# A minibinder for the C-terminal domain of FliG

An arginine on one of the target's helices stands out in this site, surrounded by acidic side chains from the binder. Nearby, helices and strands form a largely hydrophobic surface. The target is a FliG C-terminal domain-containing flagellar motor switch protein from Rhodospirillales, and the binder is a 66-residue design with two helices. All structures and binding effects here are computed, not measured, and may be mistaken.

Target: MKISVGRTEKGAISIAFGETKVELNMAETKTLLLELTKVLLPGAAAAKKPADRASVLVKKFRTANDVGIQKLLRVADHDDLVALLKFGENDTQLTGKIYGNMSEKSRKIFVEDLSYRFKDNISDDDLGAAVTRLAVTTRQLEDDGSLVYAES

Starting binder: NELEEFLEELVFQRLAWEVALIDLEEGGSSDDAILIEIFKAVIKLFDLLIEMVEEEIEEEEEEEEQ

This is the structural model for those sequences.
Amino acid sequence: MKISVGRTEKGAISIAFGETKVELNMAETKTLLLELTKVLLPGAAAAKKPADRASVLVKKFRTANDVGIQKLLRVADHDDLVALLKFGENDTQLTGKIYGNMSEKSRKIFVEDLSYRFKDNISDDDLGAAVTRLAVTTRQLEDDGSLVYAES
Amino acid sequence: NELEEFLEELVFQRLAWEVALIDLEEGGSSDDAILIEIFKAVIKLFDLLIEMVEEEIEEEEEEEEQ
């Protein structure tokens, strides 16, 4: 069975299951997504764990193209990047990817900020906020083709 | 403000589905092929809804600048 999703000329959302089509408005699409999440990802529907979501960003960044990471480093909020680097400080593939795409001067600034701002572990609230802003930023770079990830 | 909060919630939920898809694909079972296609479709639905919300936010920002 083929499943296809798109937008109609009127801006509604179209879902096709083989030859059967359904059109949804924004509210109906939200309801559908909530119901699918409850059935297929019940833990995610209740999940508020920023660490799980930060892990997705870490996994994606480990495989990203260098030019895309360089653009991310220029446009993303500095404190959000520090938070993600604190979360992934023991992930040498992540730190190698990120630090390998910045100047020695920038790297020293990030290392100093890590030691001063997050002497203890980062709080869930701070990590969650940083992950949300980074996810929005990376989506913009993905949409314009600047940031690309390796497949599996 | 309310649209921005809605956008942040959509981005969070999409991220949770991405984690789930990555885990499903790493499992490597061919029996999961239809489930993988469903997860990809759900993520695309989130992408479209996020785009609609982003367009509304841009329209509101233009109105405020006038």

Each trial mutates the current lead, initially the starting binder. Mutated positions always belong to the binder.

## The surface around target Met26 and Leu33

Trial 1 is p.Glu8Tyr + p.Trp17Phe + p.Leu49Tyr. Glu8 touches target Thr132, Trp17 hydrogen-bonds to target Thr37 amid leucines, and Leu49 meets target Met26, Thr29 and Lys30. What these mutations produce is essentially unaltered predicted binding, so the lead stands. The tyrosines additionally reach target Val136 and Leu33, while Phe17 gives up the hydrogen bond and target Leu36. Gains and losses may cancel.

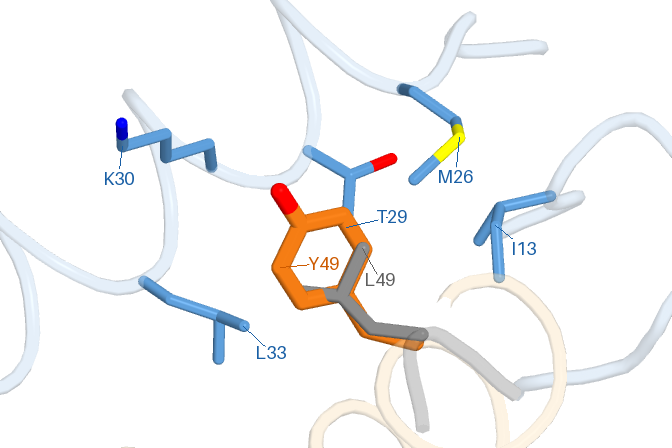
Close-up of p.Leu49Tyr with target Met26, Thr29, Lys30 and Leu33 (old side chain gray, new orange, target blue). Each close-up shows one of several predicted models, with close polar atoms joined by dashes; the discussion ignores those that don't recur across predictions.

Trial 2 is p.Phe46Leu + p.Met52Trp + p.Glu55Asn. Phe46 rests on target Leu33, Met52 lies against target Arg7, Ile13 and Met26, and Glu55 forms a salt bridge with that arginine. What happens to predicted binding is that it goes down, and the mutations are dropped. Leu46 keeps its partner, but Trp52 and Asn55 both lose target Arg7, a plausible cost.

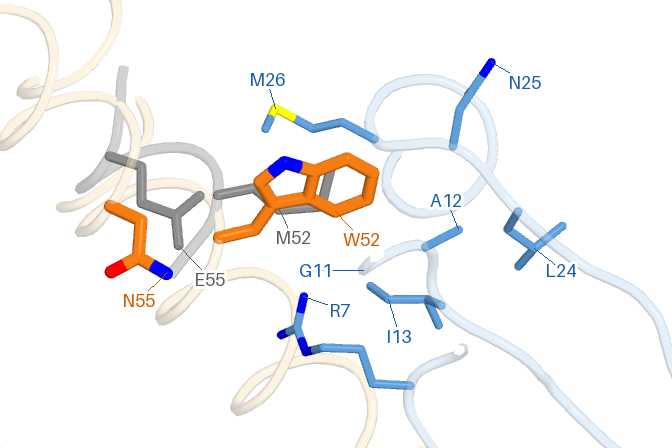
Positions of p.Met52Trp + p.Glu55Asn near target Arg7, Ile13 and Met26.

Trial 3 is p.Lys44Met + p.Leu45Gln + p.Glu54Tyr. Lys44 touches target Val5, Leu45 sits among target Val5, Ile15 and Leu33, and Glu54 pairs with target Arg139. Predicted binding by this variant trails far behind that of the current lead, which stays. No reliable bound arrangement emerges, so the new contacts are unknown. Placing polar glutamine in a hydrophobic patch is one possible cause.

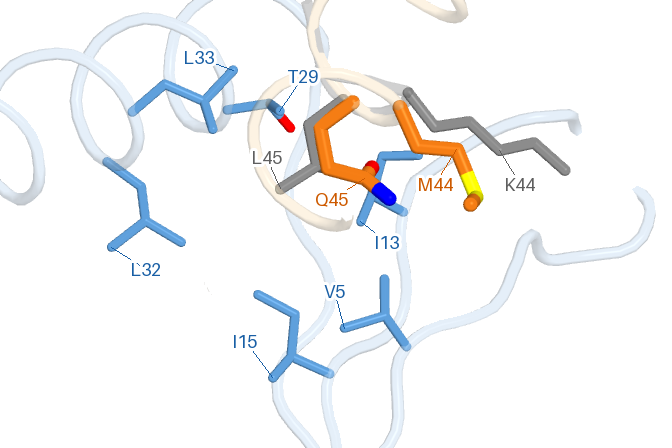
Positions of p.Leu45Gln + p.Lys44Met near target Val5, Ile15 and Leu33.

## Beside target Arg53 and Arg139

Trial 4 is p.Phe12Gln + p.Leu15Met + p.Ile50Val. Phe12 and Leu15 lean on target Arg53, Leu15 also meets target Val56, and Ile50 touches target Arg139. For this variant, predicted affinity holds steady, leaving the lead unchanged. All retain their arginine partners, and Met15 trades target Val56 for Val131 and Ala135. These positions seem to allow some variety.

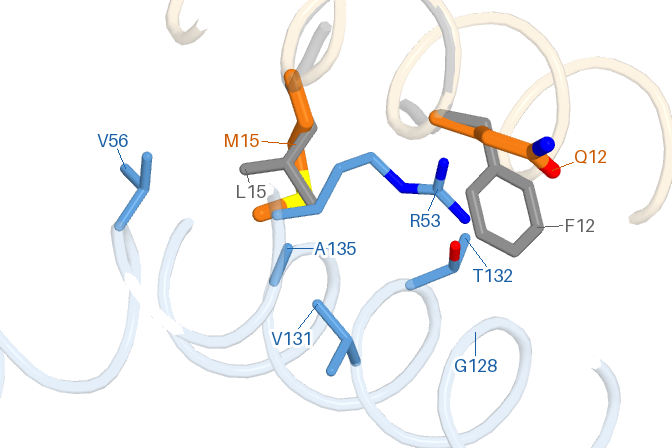
Positions of p.Leu15Met + p.Phe12Gln near target Arg53, Val56 and Ala135.

Trial 5 is p.Phe12Arg + p.Phe46Leu + p.Leu49Tyr, at positions touching target Arg53, Leu33 and the Met26 patch, respectively. What this combination produces is tighter predicted binding, and it becomes the current lead. Tyr49 extends to target Leu33, Leu46 stays on it, and binder Val19 gains target Ala47, Asp52 and Arg53. Broader packing may outweigh the repulsion between Arg12 and target Arg53. However, Tyr49 and Leu46 have each appeared without an overall gain, so neither can claim the credit.

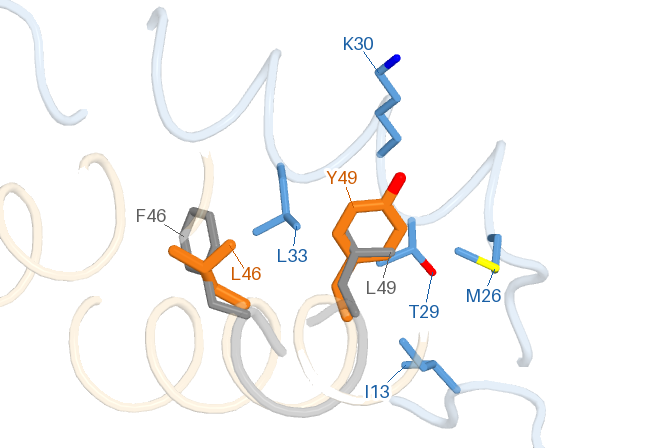
Positions of p.Leu49Tyr + p.Phe46Leu near target Met26, Lys30 and Leu33.

Trial 6 is p.Glu54Asn + p.Glu56Phe. Glu54 bridges to target Arg139 but also lies near the like-charged target Asp143, while Glu56 touches target Met26. Modelled binding stays put, as does the lead. Neither replacement makes a lasting contact. Losing an attraction and a repulsion together may leave little net change.

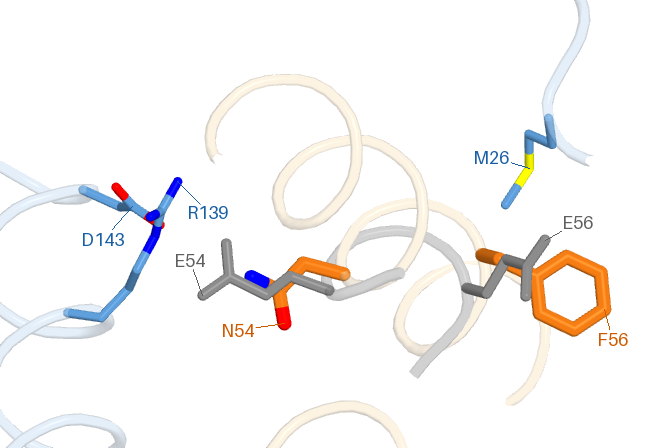
Positions of p.Glu54Asn + p.Glu56Phe near target Met26, Arg139 and Asp143.

## Along target Thr37, Leu40 and Leu41

Trial 7 is p.Ala20Val + p.Ile38Leu + p.Tyr49Phe. Ala20 grazes target Leu41, Ile38 grazes target Ile3 and Leu40, and Tyr49 covers the Met26 patch. Predicted binding falls short of the current lead's, and the variant is discarded. Val20 and Leu38 settle against the target's leucines and Phe49 keeps its neighbours, but binder Trp17 loses its hydrogen bond and binder Ala41 leaves target Ile3. Extra bulk at position 20 may disturb the surrounding fit.

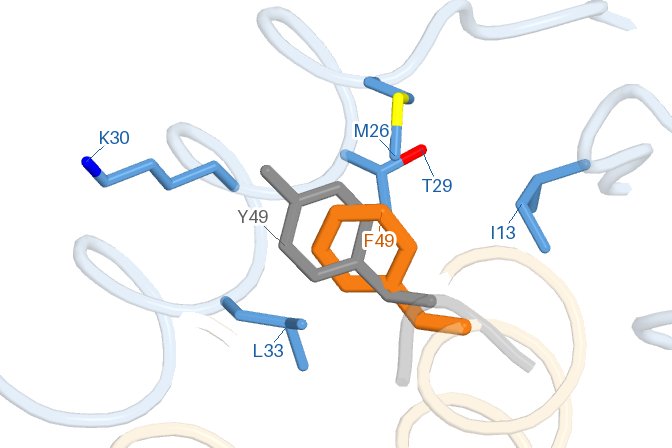
Position of p.Tyr49Phe near target Met26, Thr29, Lys30 and Leu33.

Trial 8 is p.Arg12Lys + p.Trp17Phe. Arg12 adjoins target Arg53, while Trp17 spans target Leu36, Thr37, Leu40 and Leu41. For this variant, computed affinity declines, so the lead is retained. Lys12 preserves the like-charge pairing, and Phe17 again loses the hydrogen bond and target Leu36. Those losses could matter, although trial 1 absorbs them.

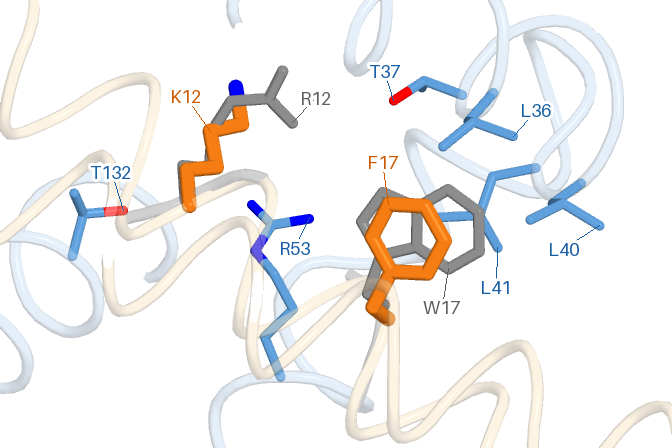
Positions of p.Trp17Phe + p.Arg12Lys near target Leu36, Thr37, Leu40 and Arg53.

Trial 9 is p.Glu8Tyr + p.Leu10Ala + p.Trp17Phe. Glu8 now only brushes target Thr132, Arg133 and Val136, Leu10 has no stable partner, and Trp17 still bonds to target Thr37. What these mutations produce is stronger predicted binding, and all enter the current lead. Tyr8 lies against target Thr132 and Arg133, binder Leu7 gains target Val136, and Ala10 stays clear. Better coverage of this target helix may offset the smaller ring at 17. Tyr8 and Phe17 also feature in trial 1, so context evidently matters.

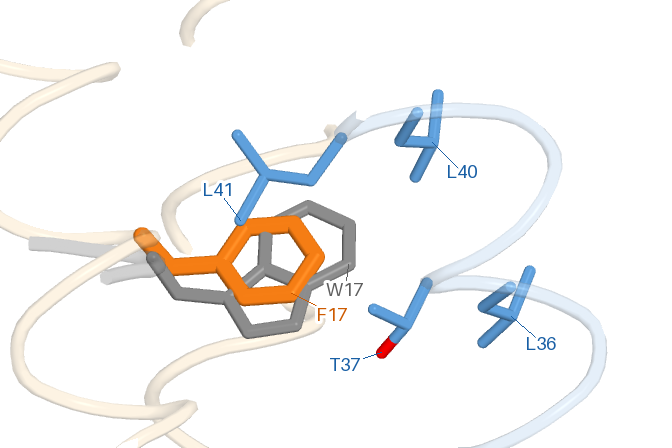
Position of p.Trp17Phe near target Leu36, Thr37, Leu40 and Leu41.

## Target Val56 and the strands

Trial 10 is p.Ile22Phe + p.Met52Lys. Ile22 skims target Val56, and Met52 nestles against target Ile13 and Met26. Predicted binding goes down sharply, and neither mutation is kept. The binder shifts: Phe22 reaches target Arg53, Val56, Leu57 and Ala135, while binder Leu7, Tyr8 and Val11 lose contacts. Lys52 hydrogen-bonds to the backbone of target Gly11 but brings positive charge near target Arg7. Either the bulk or the charge could be responsible.

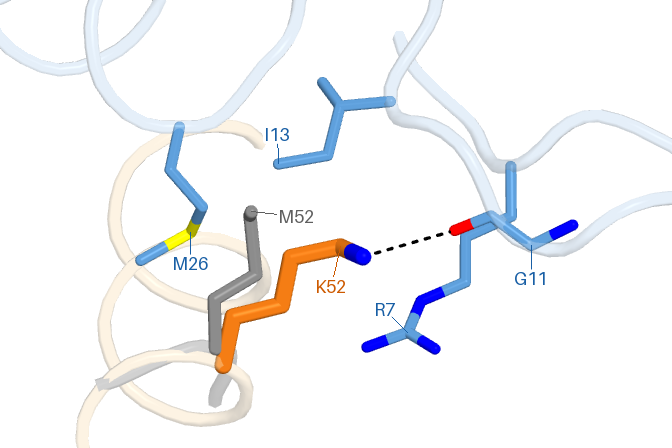
Position of p.Met52Lys near target Arg7, Gly11, Ile13 and Met26, with the old binder overlaid on the new pose.

Trial 11 is p.Leu15Ala + p.Leu46Val. Leu15 contacts target Arg53 and Val56, and Leu46 contacts target Leu33. Modelled binding trails far behind that of the current lead, which remains. Val46 still reaches its partner, but Ala15 loses target Val56, and binder Val11 loses target Ala135. Since methionine is tolerated at 15 without that valine contact, the likelier problem is reduced hydrophobic volume at one or both positions.

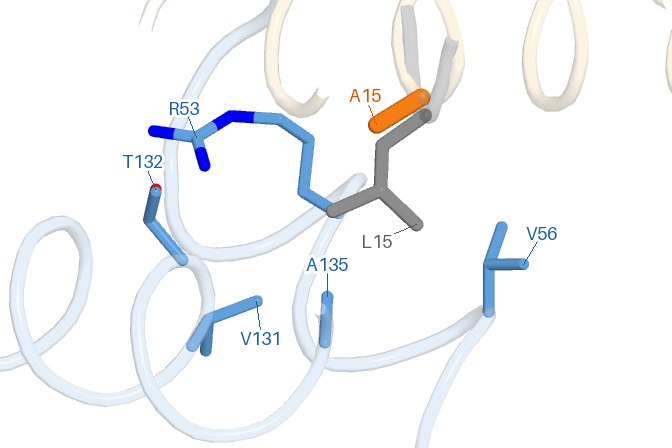
Position of p.Leu15Ala near target Arg53, Val56 and Ala135.

Trial 12 is p.Arg12Tyr + p.Leu48Gln + p.Glu54Trp. Arg12 brushes target Arg53 and Thr132, Leu48 lies across target Val5, Gly6, Arg7 and Ile13, and Glu54 pairs with target Arg139. For this variant, predicted affinity holds steady, and the lead is unchanged. Gln48 loses only target Val5, Tyr12 meets target Arg53, and Trp54 swaps the salt bridge for target Val136 and Gln140. New packing may compensate for the losses.

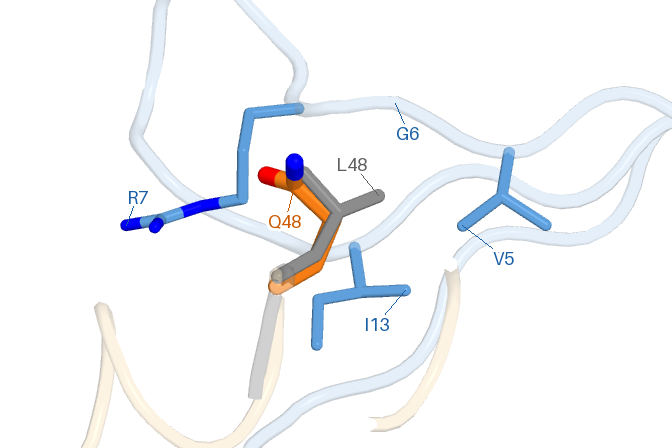
Position of p.Leu48Gln near target Val5, Gly6, Arg7 and Ile13.

## From target Ile3 across to Leu33

Trial 13 is p.Ala20Gly + p.Ala41Ile. Ala20 makes glancing contact with target Leu41, as Ala41 does with target Ile3 and Val5. What the pair produces is tighter predicted binding, making it the current lead. Ile41 rests against target Ile3, Gly20 has no partner, and binder Phe39 gains target Leu41. Isoleucine plausibly fills a hydrophobic gap while glycine makes room, though their contributions cannot be separated.

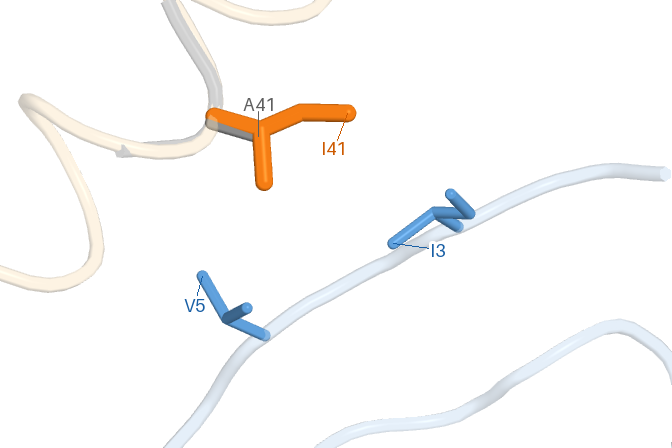
Position of p.Ala41Ile near target Ile3 and Val5.

Trial 14 is p.Gln13Asn + p.Ile50Ala + p.Glu58Ile. Gln13 skims target Leu33, Leu34 and Thr37, Ile50 lies against target Arg139, and Glu58 has no stable partner. Predicted binding drops steeply, so the lead is kept. None of the replacements holds a contact, the binder shifts, and its Leu7 and Tyr8 lose their partners. Alanine may be too small to support target Arg139 where valine suffices, and asparagine may weaken the first helix.

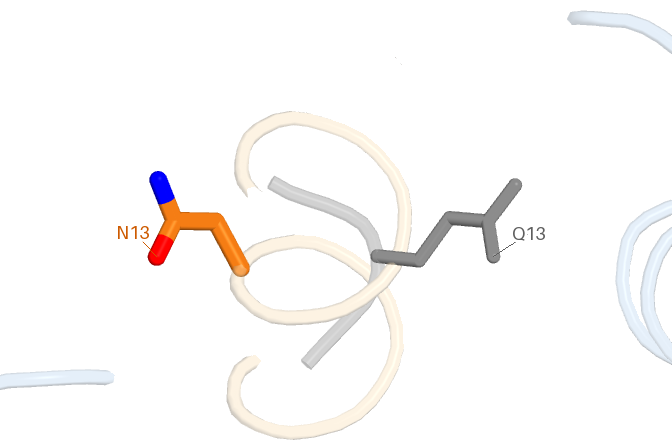
Position of p.Gln13Asn, with the old binder overlaid on the new pose and no target residue close enough to draw.

Trial 15 is p.Arg14Phe + p.Leu45Ile + p.Glu54Gln. Arg14 sits near the positive target Lys60 and Arg139, Leu45 meets target Thr29 and Leu33, and Glu54 again pairs with target Arg139. Predicted binding resembles that of the current lead, which stays. Ile45 contacts target Val5 and Leu33, while Phe14 and Gln54 make only faint contacts. Position 45 remains hydrophobic, and relieved repulsion may balance the lost salt bridge.

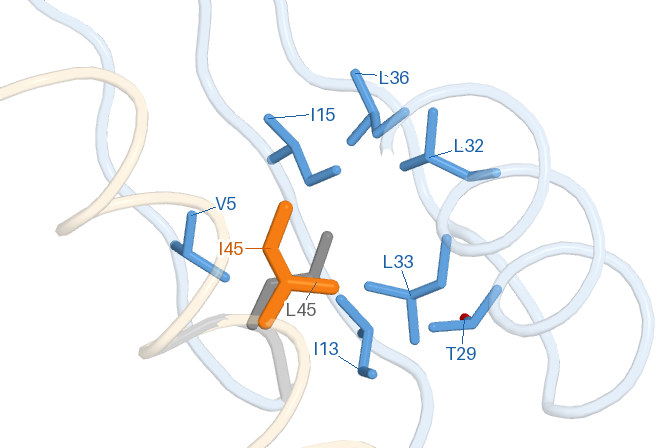
Position of p.Leu45Ile near target Val5, Thr29 and Leu33.

Trial 16 is p.Glu26Thr + p.Leu46Ile. Glu26 has no lasting contact in this lead, and Leu46 touches target Leu33. For this variant, computed affinity holds steady, so neither mutation is adopted. Thr26 stays free and Ile46 keeps the same partner, as might be expected from a hydrophobic side chain of equal size.

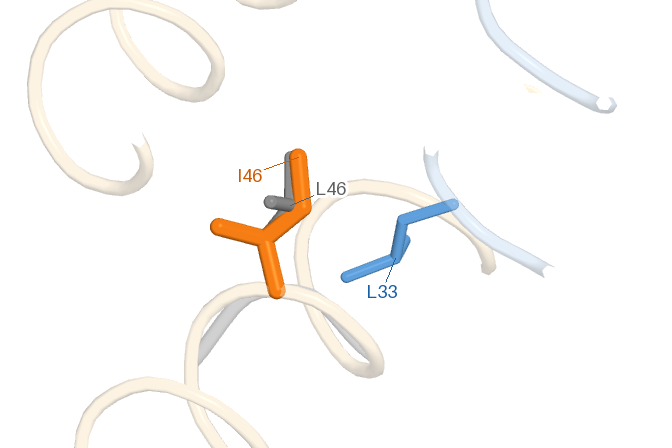
Position of p.Leu46Ile beside target Leu33.

## The whole interface

The best design comes from trial 13, with a confidently modelled interface and far better predicted binding than the start. It carries p.Glu8Tyr + p.Leu10Ala + p.Phe12Arg + p.Trp17Phe + p.Ala20Gly + p.Ala41Ile + p.Phe46Leu + p.Leu49Tyr.

Final binder: NELEEFLYEAVRQRLAFEVGLIDLEEGGSSDDAILIEIFKIVIKLLDLYIEMVEEEIEEEEEEEEQ

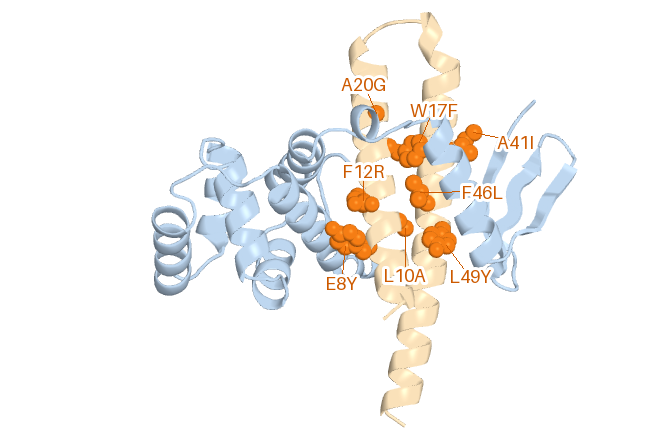
The final complex, with target pale blue, binder pale orange and side chains that differ from the start as orange spheres.

The predictions favor broad hydrophobic coverage, though every lesson comes from combined mutations. On the binder's second helix, that means isoleucine at 41 against target Ile3, leucine or isoleucine at 45 and 46 against target Leu33, tyrosine at 49 and methionine at 52 beside target Met26, and isoleucine or valine at 50 against target Arg139. On the first helix, they favor tyrosine at 8 by target Thr132, leucine or methionine at 15 by target Arg53, an aromatic ring at 17 by target Leu40, and a small residue at 20.

Acidic side chains at binder positions 18, 47, 51 and 55 complement target Lys60, Arg139 and Arg7, while positions 12 and 54 accept varied chemistry. The predictions caution against a polar residue at 45, alanine at 15 or 50, added bulk at 22, and positive charge or lost contacts near target Arg7.